# Designing a minibinder against a DUF2241 domain-containing protein

The target was a DUF2241 domain-containing protein from Alphaproteobacteria.

Target sequence: MTDPVSDRTAMIAQMAPRLTPGRFVFVTGAPEALSASALATYREDEGMSLILPLEVAATAGLDTTLPMRCITLQVHSALDGVGLTAAVADALAGAAIPCNVVAAYHHDHIFVPEDRTDDAMACLTALSEAAGE

Starting binder sequence: QSRYEELMELLDELFEKARERGMSAERISRLESMRATWEKRVAENGGIAELAYKYAKIALDAYFKEVQ

This is the structural model for those sequences.
Amino acid sequence: MTDPVSDRTAMIAQMAPRLTPGRFVFVTGAPEALSASALATYREDEGMSLILPLEVAATAGLDTTLPMRCITLQVHSALDGVGLTAAVADALAGAAIPCNVVAAYHHDHIFVPEDRTDDAMACLTALSEAAGE
Amino acid sequence: QSRYEELMELLDELFEKARERGMSAERISRLESMRATWEKRVAENGGIAELAYKYAKIALDAYFKEVQ
Repeated sequence: MTDPVSDRTAMIAQMAPRLTPGRFVFVTGAPEALSASALATYREDEGMSLILPLEVAATAGLDTTLPMRCITLQVHSALDGVGLTAAVADALAGAAIPCNVVAAYHHDHIFVPEDRTDDAMACLTALSEAAGE
Repeated sequence: QSRYEELMELLDELFEKARERGMSAERISRLESMRATWEKRVAENGGIAELAYKYAKIALDAYFKEVQ
């Protein structure tokens, strides 16, 4: 059994961030059936939260004032893993880049403001390179 | 009948049903935002592209299901 710290470092070194095509928005107040067009849904006490493609949301009259881009960490998710998500969030926070993380079954997906995309990619690439030393 | 005219006729029908069924002012405001978005898109682009028309029909269908 490997040391959890060593496993975290290896995952960071191998995470291979990739910019996913498409523009997205985080919205609420959509008609229920529009959930079928959502990338992700989460039921909250206030109502259903959705991540929608921007053009779908705009066409349905929803708020599109904060477009986001999606950076997928190509290393596979470890639901019982320790530290990858924390390291990523810490690095982006250090660069003053807002992020929203969806830790899905296969991969972690990082959503950042569209106008911060290049900075976020550079930040995560540098983090990964440093870990691989 | 142009795609825009068809969409606006459907949207007008949706407004009538929503008001008849007593939907909240907030939900009615969402429909008004949808109309404004479509009007702006047509003004900027000179028409309704096929993909935008598809998304508009999906949105209308979703809202029509809500008023049932």

Every structure described here, and every gain, loss or lack of change in affinity, was computed rather than measured.

## 1. R to K at position 41

Replacing R with K at position 41, in the binder's second helix, left predicted affinity about the same. R41 had formed a salt bridge with target E55 and a hydrogen bond with target T59. Lysine kept the positive charge but made no stable contact, which suggested that these polar interactions added little net benefit. The starting sequence remained the working design.

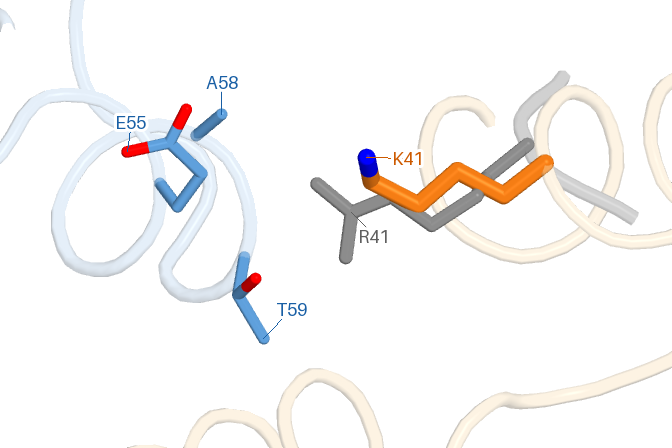
R to K at binder position 41 near target E55, A58 and T59, with the old side chain gray, the new one orange and target residues blue. Throughout, dashed lines are the polar contacts of just the one model drawn; some don't hold up in repeat predictions, and the text doesn't count them.

## 2. Y to I at position 55

The replacement of Y with I at position 55, in the third helix, was expected to enhance affinity greatly. The tyrosine had rested against target E55, V56 and T59. Isoleucine kept the contacts with V56 and T59 and exchanged the charged E55 for the nonpolar target L34. Binder I58 also came to meet L34, while binder Y63 lost its packing against target A60.

A compact, branched hydrocarbon probably fitted this leucine and valine surface better than a large ring bearing a hydroxyl. The variant became the working design.

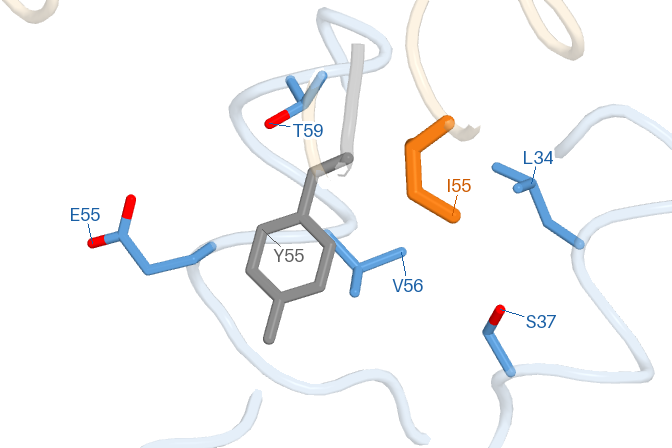
Y to I at binder position 55, with target L34, S37, E55, V56 and T59.

## 3. R to E at position 30

The calculation strongly disfavored R to E at position 30, in the second helix. In the working design, R30 donated a hydrogen bond to the backbone of target G29 and lay against target G61. With glutamate, the binder could not be placed reliably on the target. A shorter, negatively charged side chain cannot donate that bond and may have been repelled by nearby backbone oxygens. R30 was retained.

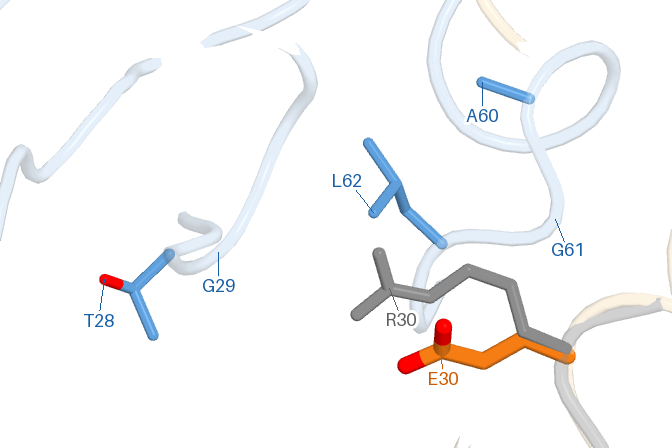
R to E at binder position 30, overlaid on the earlier design's pose, with target T28, G29, A60, G61 and L62.

## 4. A to R at position 52, A to L at 56 and I to V at 58

This variant combined A to R at position 52, A to L at position 56 and I to V at position 58, and was expected to reduce affinity sharply. All three lay in the third helix, where the alanines had only grazed target T59 and I58 had leaned on target L34.

No dependable binding arrangement emerged. The larger side chains may have crowded T59, or valine may have fallen short of L34, but the effects could not be separated. None of the replacements was kept.

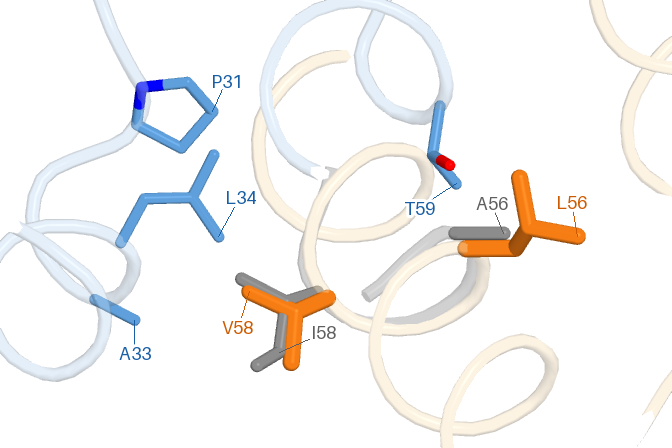
I to V at binder position 58 and A to L at 56, overlaid on the earlier design's pose, with target P31, A33, L34 and T59.

## 5. R to M at position 30

Changing R to M at position 30 was disfavored by the calculation. Methionine preserved the contact with target G61 but lost the hydrogen bond to the backbone of target G29. Its flexible chain resembles the nonpolar stem of arginine, so the decline suggested that the charged tip mattered too. The working design stayed as it was.

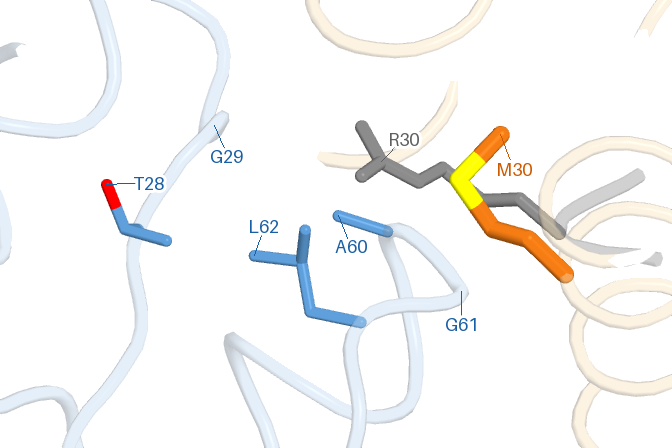
R to M at binder position 30, beside target T28, G29, A60, G61 and L62.

## 6. S to R at position 33

At position 33, in the second helix, S to R was expected to enhance affinity. Serine had scarcely reached target G61, whereas arginine lay against that loop residue and formed a hydrogen bond with its backbone. Glycine leaves the main chain unusually accessible, and a long hydrogen-bond donor appeared well suited to using it. R33 joined I55 in the working design.

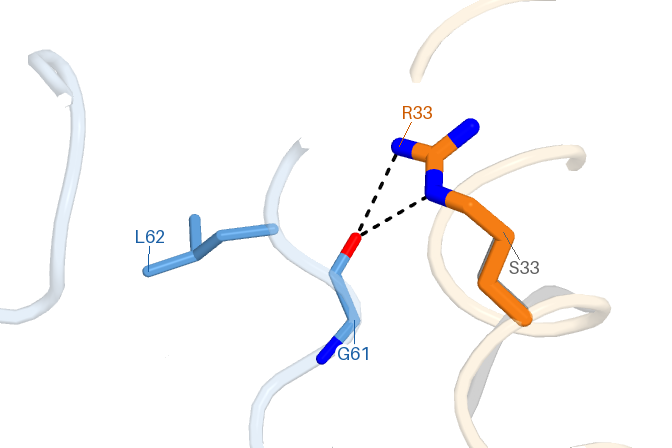
S to R at binder position 33, with target G61 and L62.

## 7. T to L at position 37, R to K at 41 and A to I at 59

Together, T to L at position 37, R to K at position 41 and A to I at position 59 were strongly disfavored. Binder T37 had touched target A58 and hydrogen-bonded to its backbone, R41 had engaged target E55 and T59, and binder A59 had sat against target A60.

The modelled complex was too uncertain to reveal new contacts. Since K41 alone had been neutral in the starting design, the likelier causes were the loss of the T37 hydroxyl or added bulk at 37 or 59. The variant was set aside.

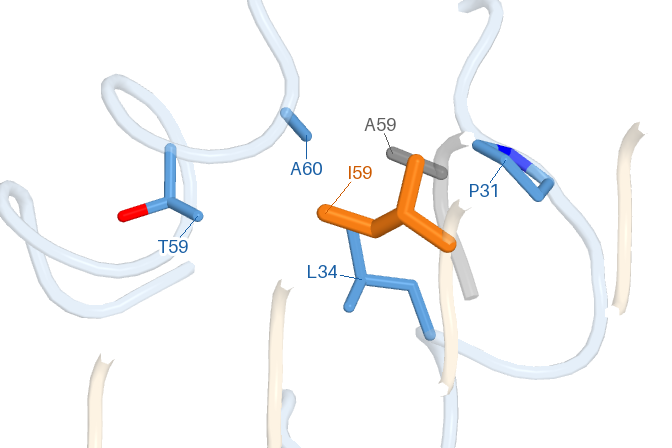
A to I at binder position 59, with target P31, L34, T59 and A60.

## 8. R to L at position 27, L to I at 31 and W to F at 38

Three replacements in the second helix, R to L at position 27, L to I at position 31 and W to F at position 38, made little difference to predicted affinity. Positions 27 and 31 had no lasting target contact before or after. Phenylalanine lacks the ring NH of tryptophan, so it lost the hydrogen bond to the backbone of target T59 and only brushed that residue.

Meanwhile, binder R30 gained a hydrogen bond to the backbone of target G29, and both R30 and R33 reached target L62. These gains may have offset the loss. The working design was unchanged.

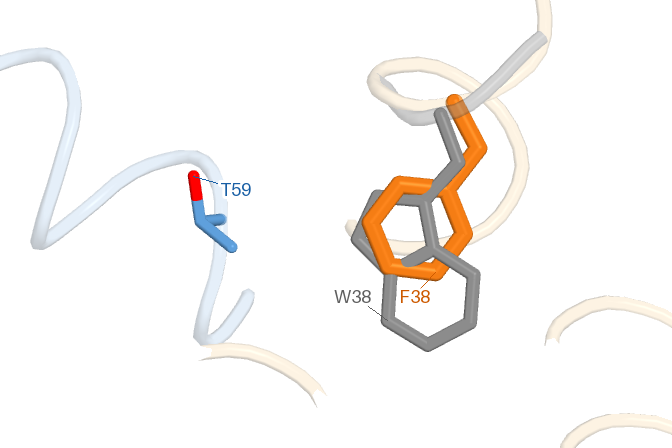
W to F at binder position 38, beside target T59.

## 9. R to P at position 30, R to A at 33 and I to W at 58

A variant with R to P at position 30, R to A at position 33 and I to W at position 58 was expected to reduce affinity greatly. It removed both arginines that met target G61, along with the isoleucine that met target L34, and gave no trustworthy model of the complex.

Proline can disrupt a helix, alanine lacks the reach of arginine, and tryptophan needs much more room than isoleucine. Any of these could have contributed, and none was carried forward.

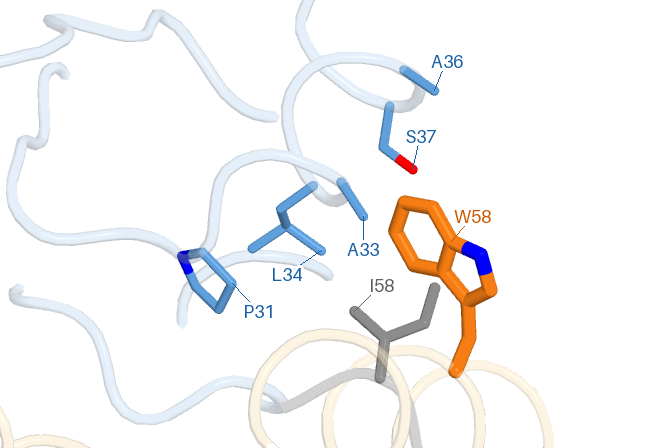
I to W at binder position 58, with target P31, A33, L34, A36 and S37.

## 10. G to D at position 47

The calculation was essentially indifferent to G to D at position 47. This position lay in a binder loop, and neither residue held a contact with the target. The loop apparently tolerated a side chain and a negative charge, but the working design kept G47.

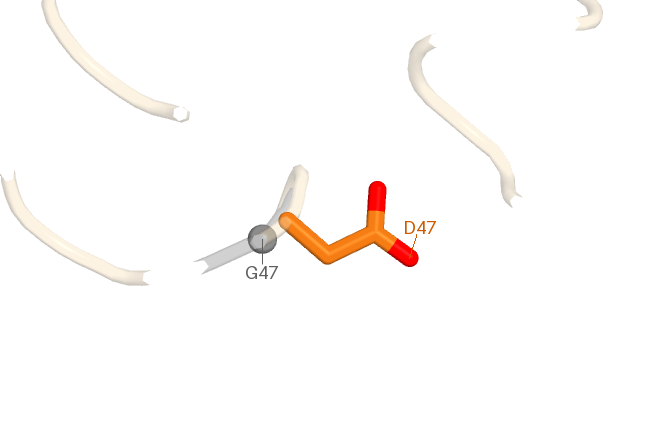
G to D at binder position 47, with no target residue close enough to be drawn.

## 11. W to F at position 38

On its own, W to F at position 38 was expected to leave affinity about where it was. The hydrogen bond to the backbone of target T59 again gave way to a glancing contact, while binder R30 gained a hydrogen bond to the backbone of target G29 and a contact with target L62. The W38 bond therefore seemed dispensable, perhaps because the interface could adjust elsewhere. W38 stayed in the working design.

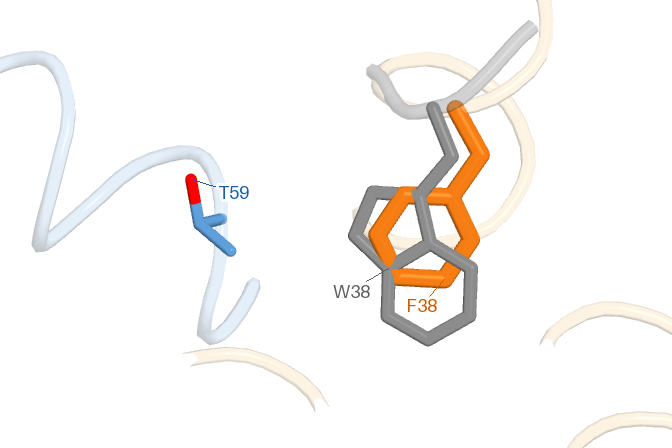
W to F at binder position 38, shown with target T59.

## 12. T to V at position 37, I to Y at 58 and A to I at 59

The combination of T to V at position 37, I to Y at position 58 and A to I at position 59 was heavily disfavored by the calculation. The original residues had contacted target A58, L34 and A60, respectively, and the variant had no reliable placement.

Valine mimics the shape of threonine but lacks its hydroxyl, and the other two replacements added bulk at the interface. Like variant 7, this one both removed T37 and introduced I59, which cast suspicion on those changes without isolating either. It was not adopted.

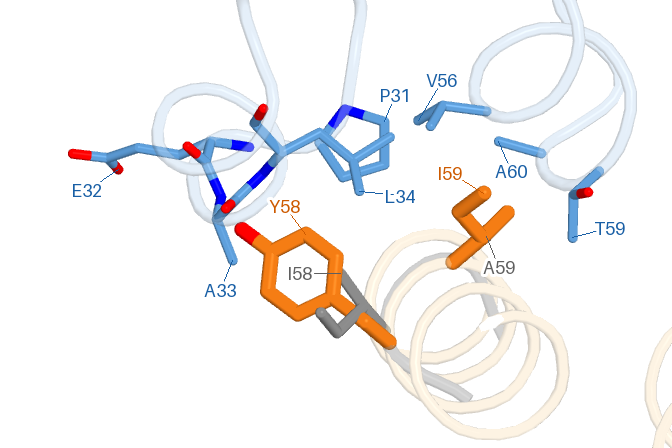
I to Y at binder position 58 and A to I at 59, overlaid on the earlier design's pose, with target P31, E32, A33, L34, V56, T59 and A60.

## 13. M to A at position 23

Replacing M with A at position 23 had no appreciable effect on predicted affinity. Neither side chain at this binder loop position made a persistent target contact, so shortening it took nothing directly from the interface. The working design did not change.

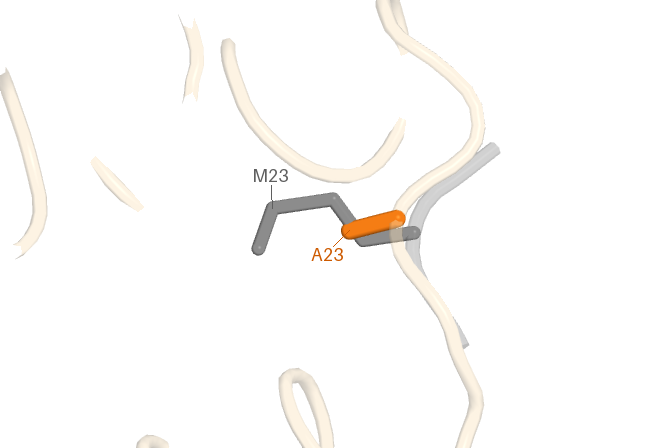
M to A at binder position 23, with no target residue near enough to show.

## 14. R to K at position 30, R to F at 41 and I to L at 58

Taken together, R to K at position 30, R to F at position 41 and I to L at position 58 were neither favored nor disfavored. K30 lay against target G61, as arginine had. F41 gave up the polar bonds to target E55 and T59 and instead rested on T59, while L58 kept the contact with target L34 and added target A33.

The replacements at 30 and 58 preserved charge and aliphatic character, respectively, and the salt bridge at 41 again seemed unnecessary. Opposing effects could still have cancelled out. The variant was not carried forward.

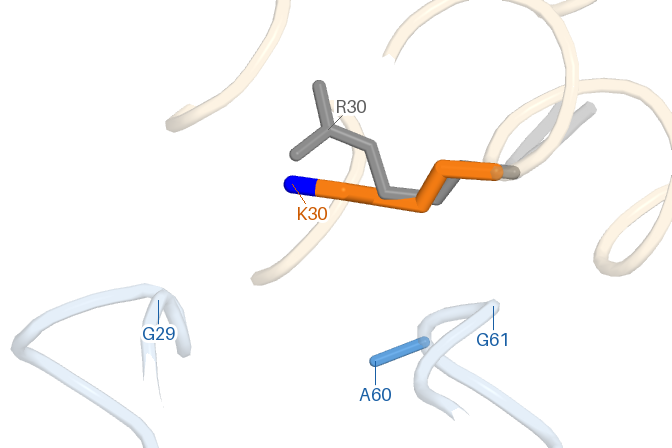
R to K at binder position 30, with target G29, A60 and G61.

## 15. Y to I at position 63

At position 63, in the third helix, Y to I was expected to reduce affinity substantially. Y63 had lain against target P31 and hydrogen-bonded to the backbone of target A60, and isoleucine maintained neither contact. Aromatic rings often pair well with proline, and tyrosine also carries a hydroxyl at its far end. The same exchange that helped at position 55 thus seemed to remove two useful interactions here. Y63 was retained.

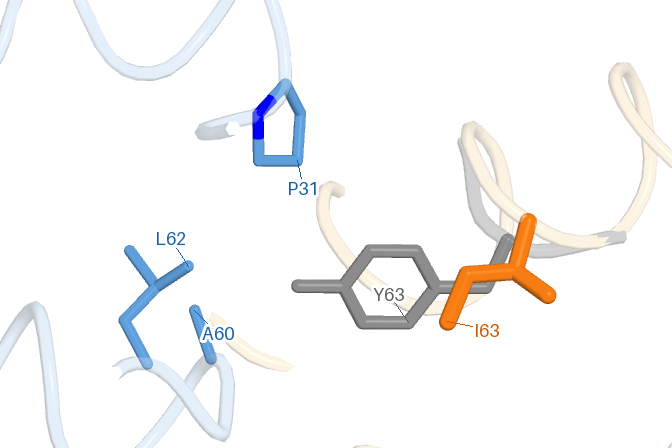
Y to I at binder position 63, with target P31, A60 and L62.

## 16. R to A at position 33

The calculation disfavored R to A at position 33. Alanine lost the hydrogen bond to the backbone of target G61 and barely reached that residue. A new contact between binder R30 and target L62 was apparently not enough to compensate. Both serine and alanine had now fared worse than arginine, supporting the inference that this position needed reach. R33 stayed.

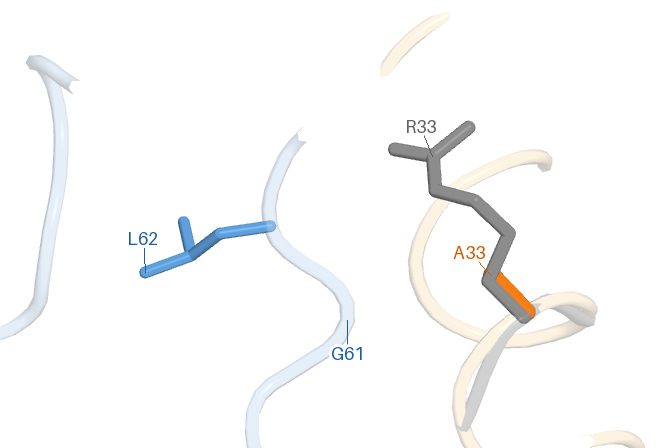
R to A at binder position 33, beside target G61 and L62.

## 17. Y to V at position 63

Changing Y to V at position 63 was strongly disfavored. Like isoleucine, valine made no sustained contact, giving up both target P31 and the hydrogen bond to the backbone of target A60. Hydrophobicity alone appeared insufficient, although these variants did not separate the value of the ring from that of its hydroxyl. The working design kept its tyrosine.

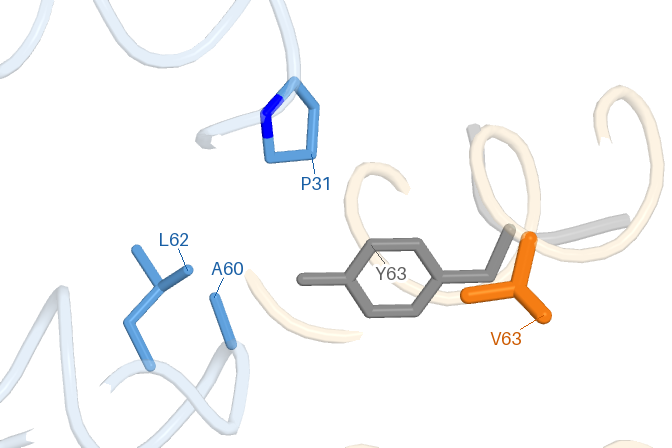
Y to V at binder position 63, with target P31, A60 and L62.

## 18. R to W at position 30

The replacement of R with W at position 30 was expected to reduce affinity by a wide margin. Arginine had rested on target G61, whereas tryptophan lay against target L62. That shift alone did not explain so large a decline. Alongside the results for glutamate, methionine and lysine, it suggested a preference for a slender, flexible, positively charged side chain. R30 was kept.

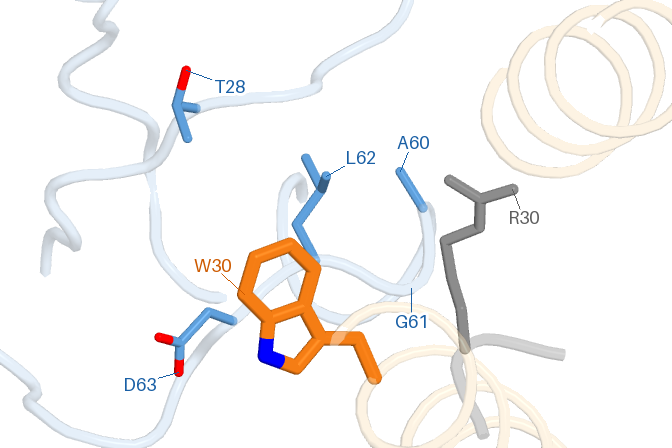
R to W at binder position 30, with target T28, A60, G61, L62 and D63.

## 19. M to A at position 23, R to L at 41 and V to A at 42

A variant combining M to A at position 23, R to L at position 41 and V to A at position 42 was favored by the calculation. R41 had made a salt bridge and a backbone hydrogen bond with target E55, as well as a hydrogen bond with target T59. Leucine only skimmed T59, and positions 23 and 42 had no stable target contact before or after.

The contacts did not explain the gain. A23 alone had been neutral, which pointed toward L41, A42 or the combination, possibly acting through the stability of the second helix. All three replacements entered the working design.

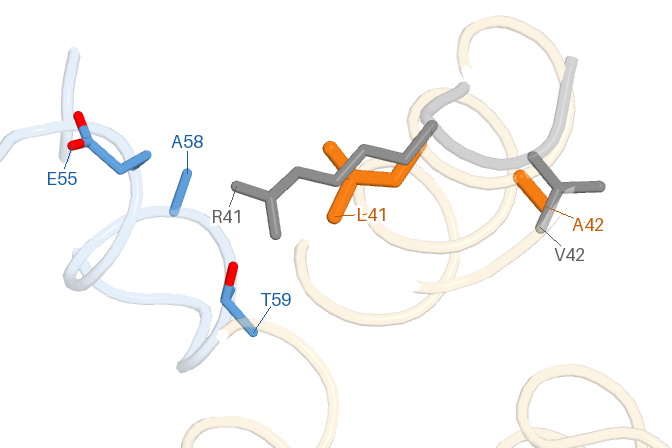
R to L at binder position 41 and V to A at 42, with target E55, A58 and T59.

## The final design and what the predictions favored

Variant 19 was the best design overall, with predicted affinity far above that of the start. It carried M to A at position 23, S to R at 33, R to L at 41, V to A at 42 and Y to I at 55.

Final binder sequence: QSRYEELMELLDELFEKARERGASAERISRLERMRATWEKLAAENGGIAELAYKIAKIALDAYFKEVQ

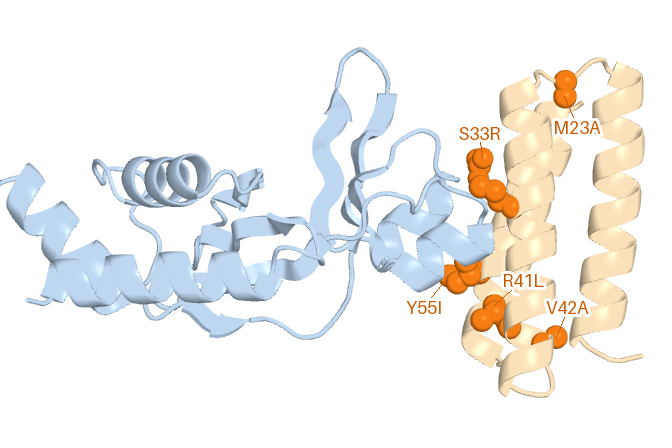
The whole final complex, with the target pale blue, the binder pale orange and side chains that differ from the start as orange spheres.

The final interface was modelled with confidence and drew on two binder helices. On the third helix, the predictions favored medium-sized aliphatic side chains facing target L34. Isoleucine was much preferred to tyrosine at position 55, where it also met target V56 and T59, and position 58 accommodated isoleucine or, in one combination, leucine. Position 63 called for tyrosine, which spanned target P31 and the backbone of target A60. The small binder residues A59 and A62 sat against target A60 and P31, respectively.

On the second helix, the predictions favored long, positively charged side chains at positions 30 and 33, beside the target loop at G61. Binder M34 touched target A60, and binder T37 hydrogen-bonded to the backbone of target A58, though neither was tested alone. Position 38 accepted tryptophan or phenylalanine, and position 41 did not need its salt bridge.

The calculations argued against acidic, nonpolar or bulky aromatic residues at binder position 30, short side chains at 33, and branched aliphatic residues at 63. Large rings at 58, extra bulk at 52, 56 or 59, and loss of the hydroxyl at 37 also looked risky, although those warnings came only from combined replacements.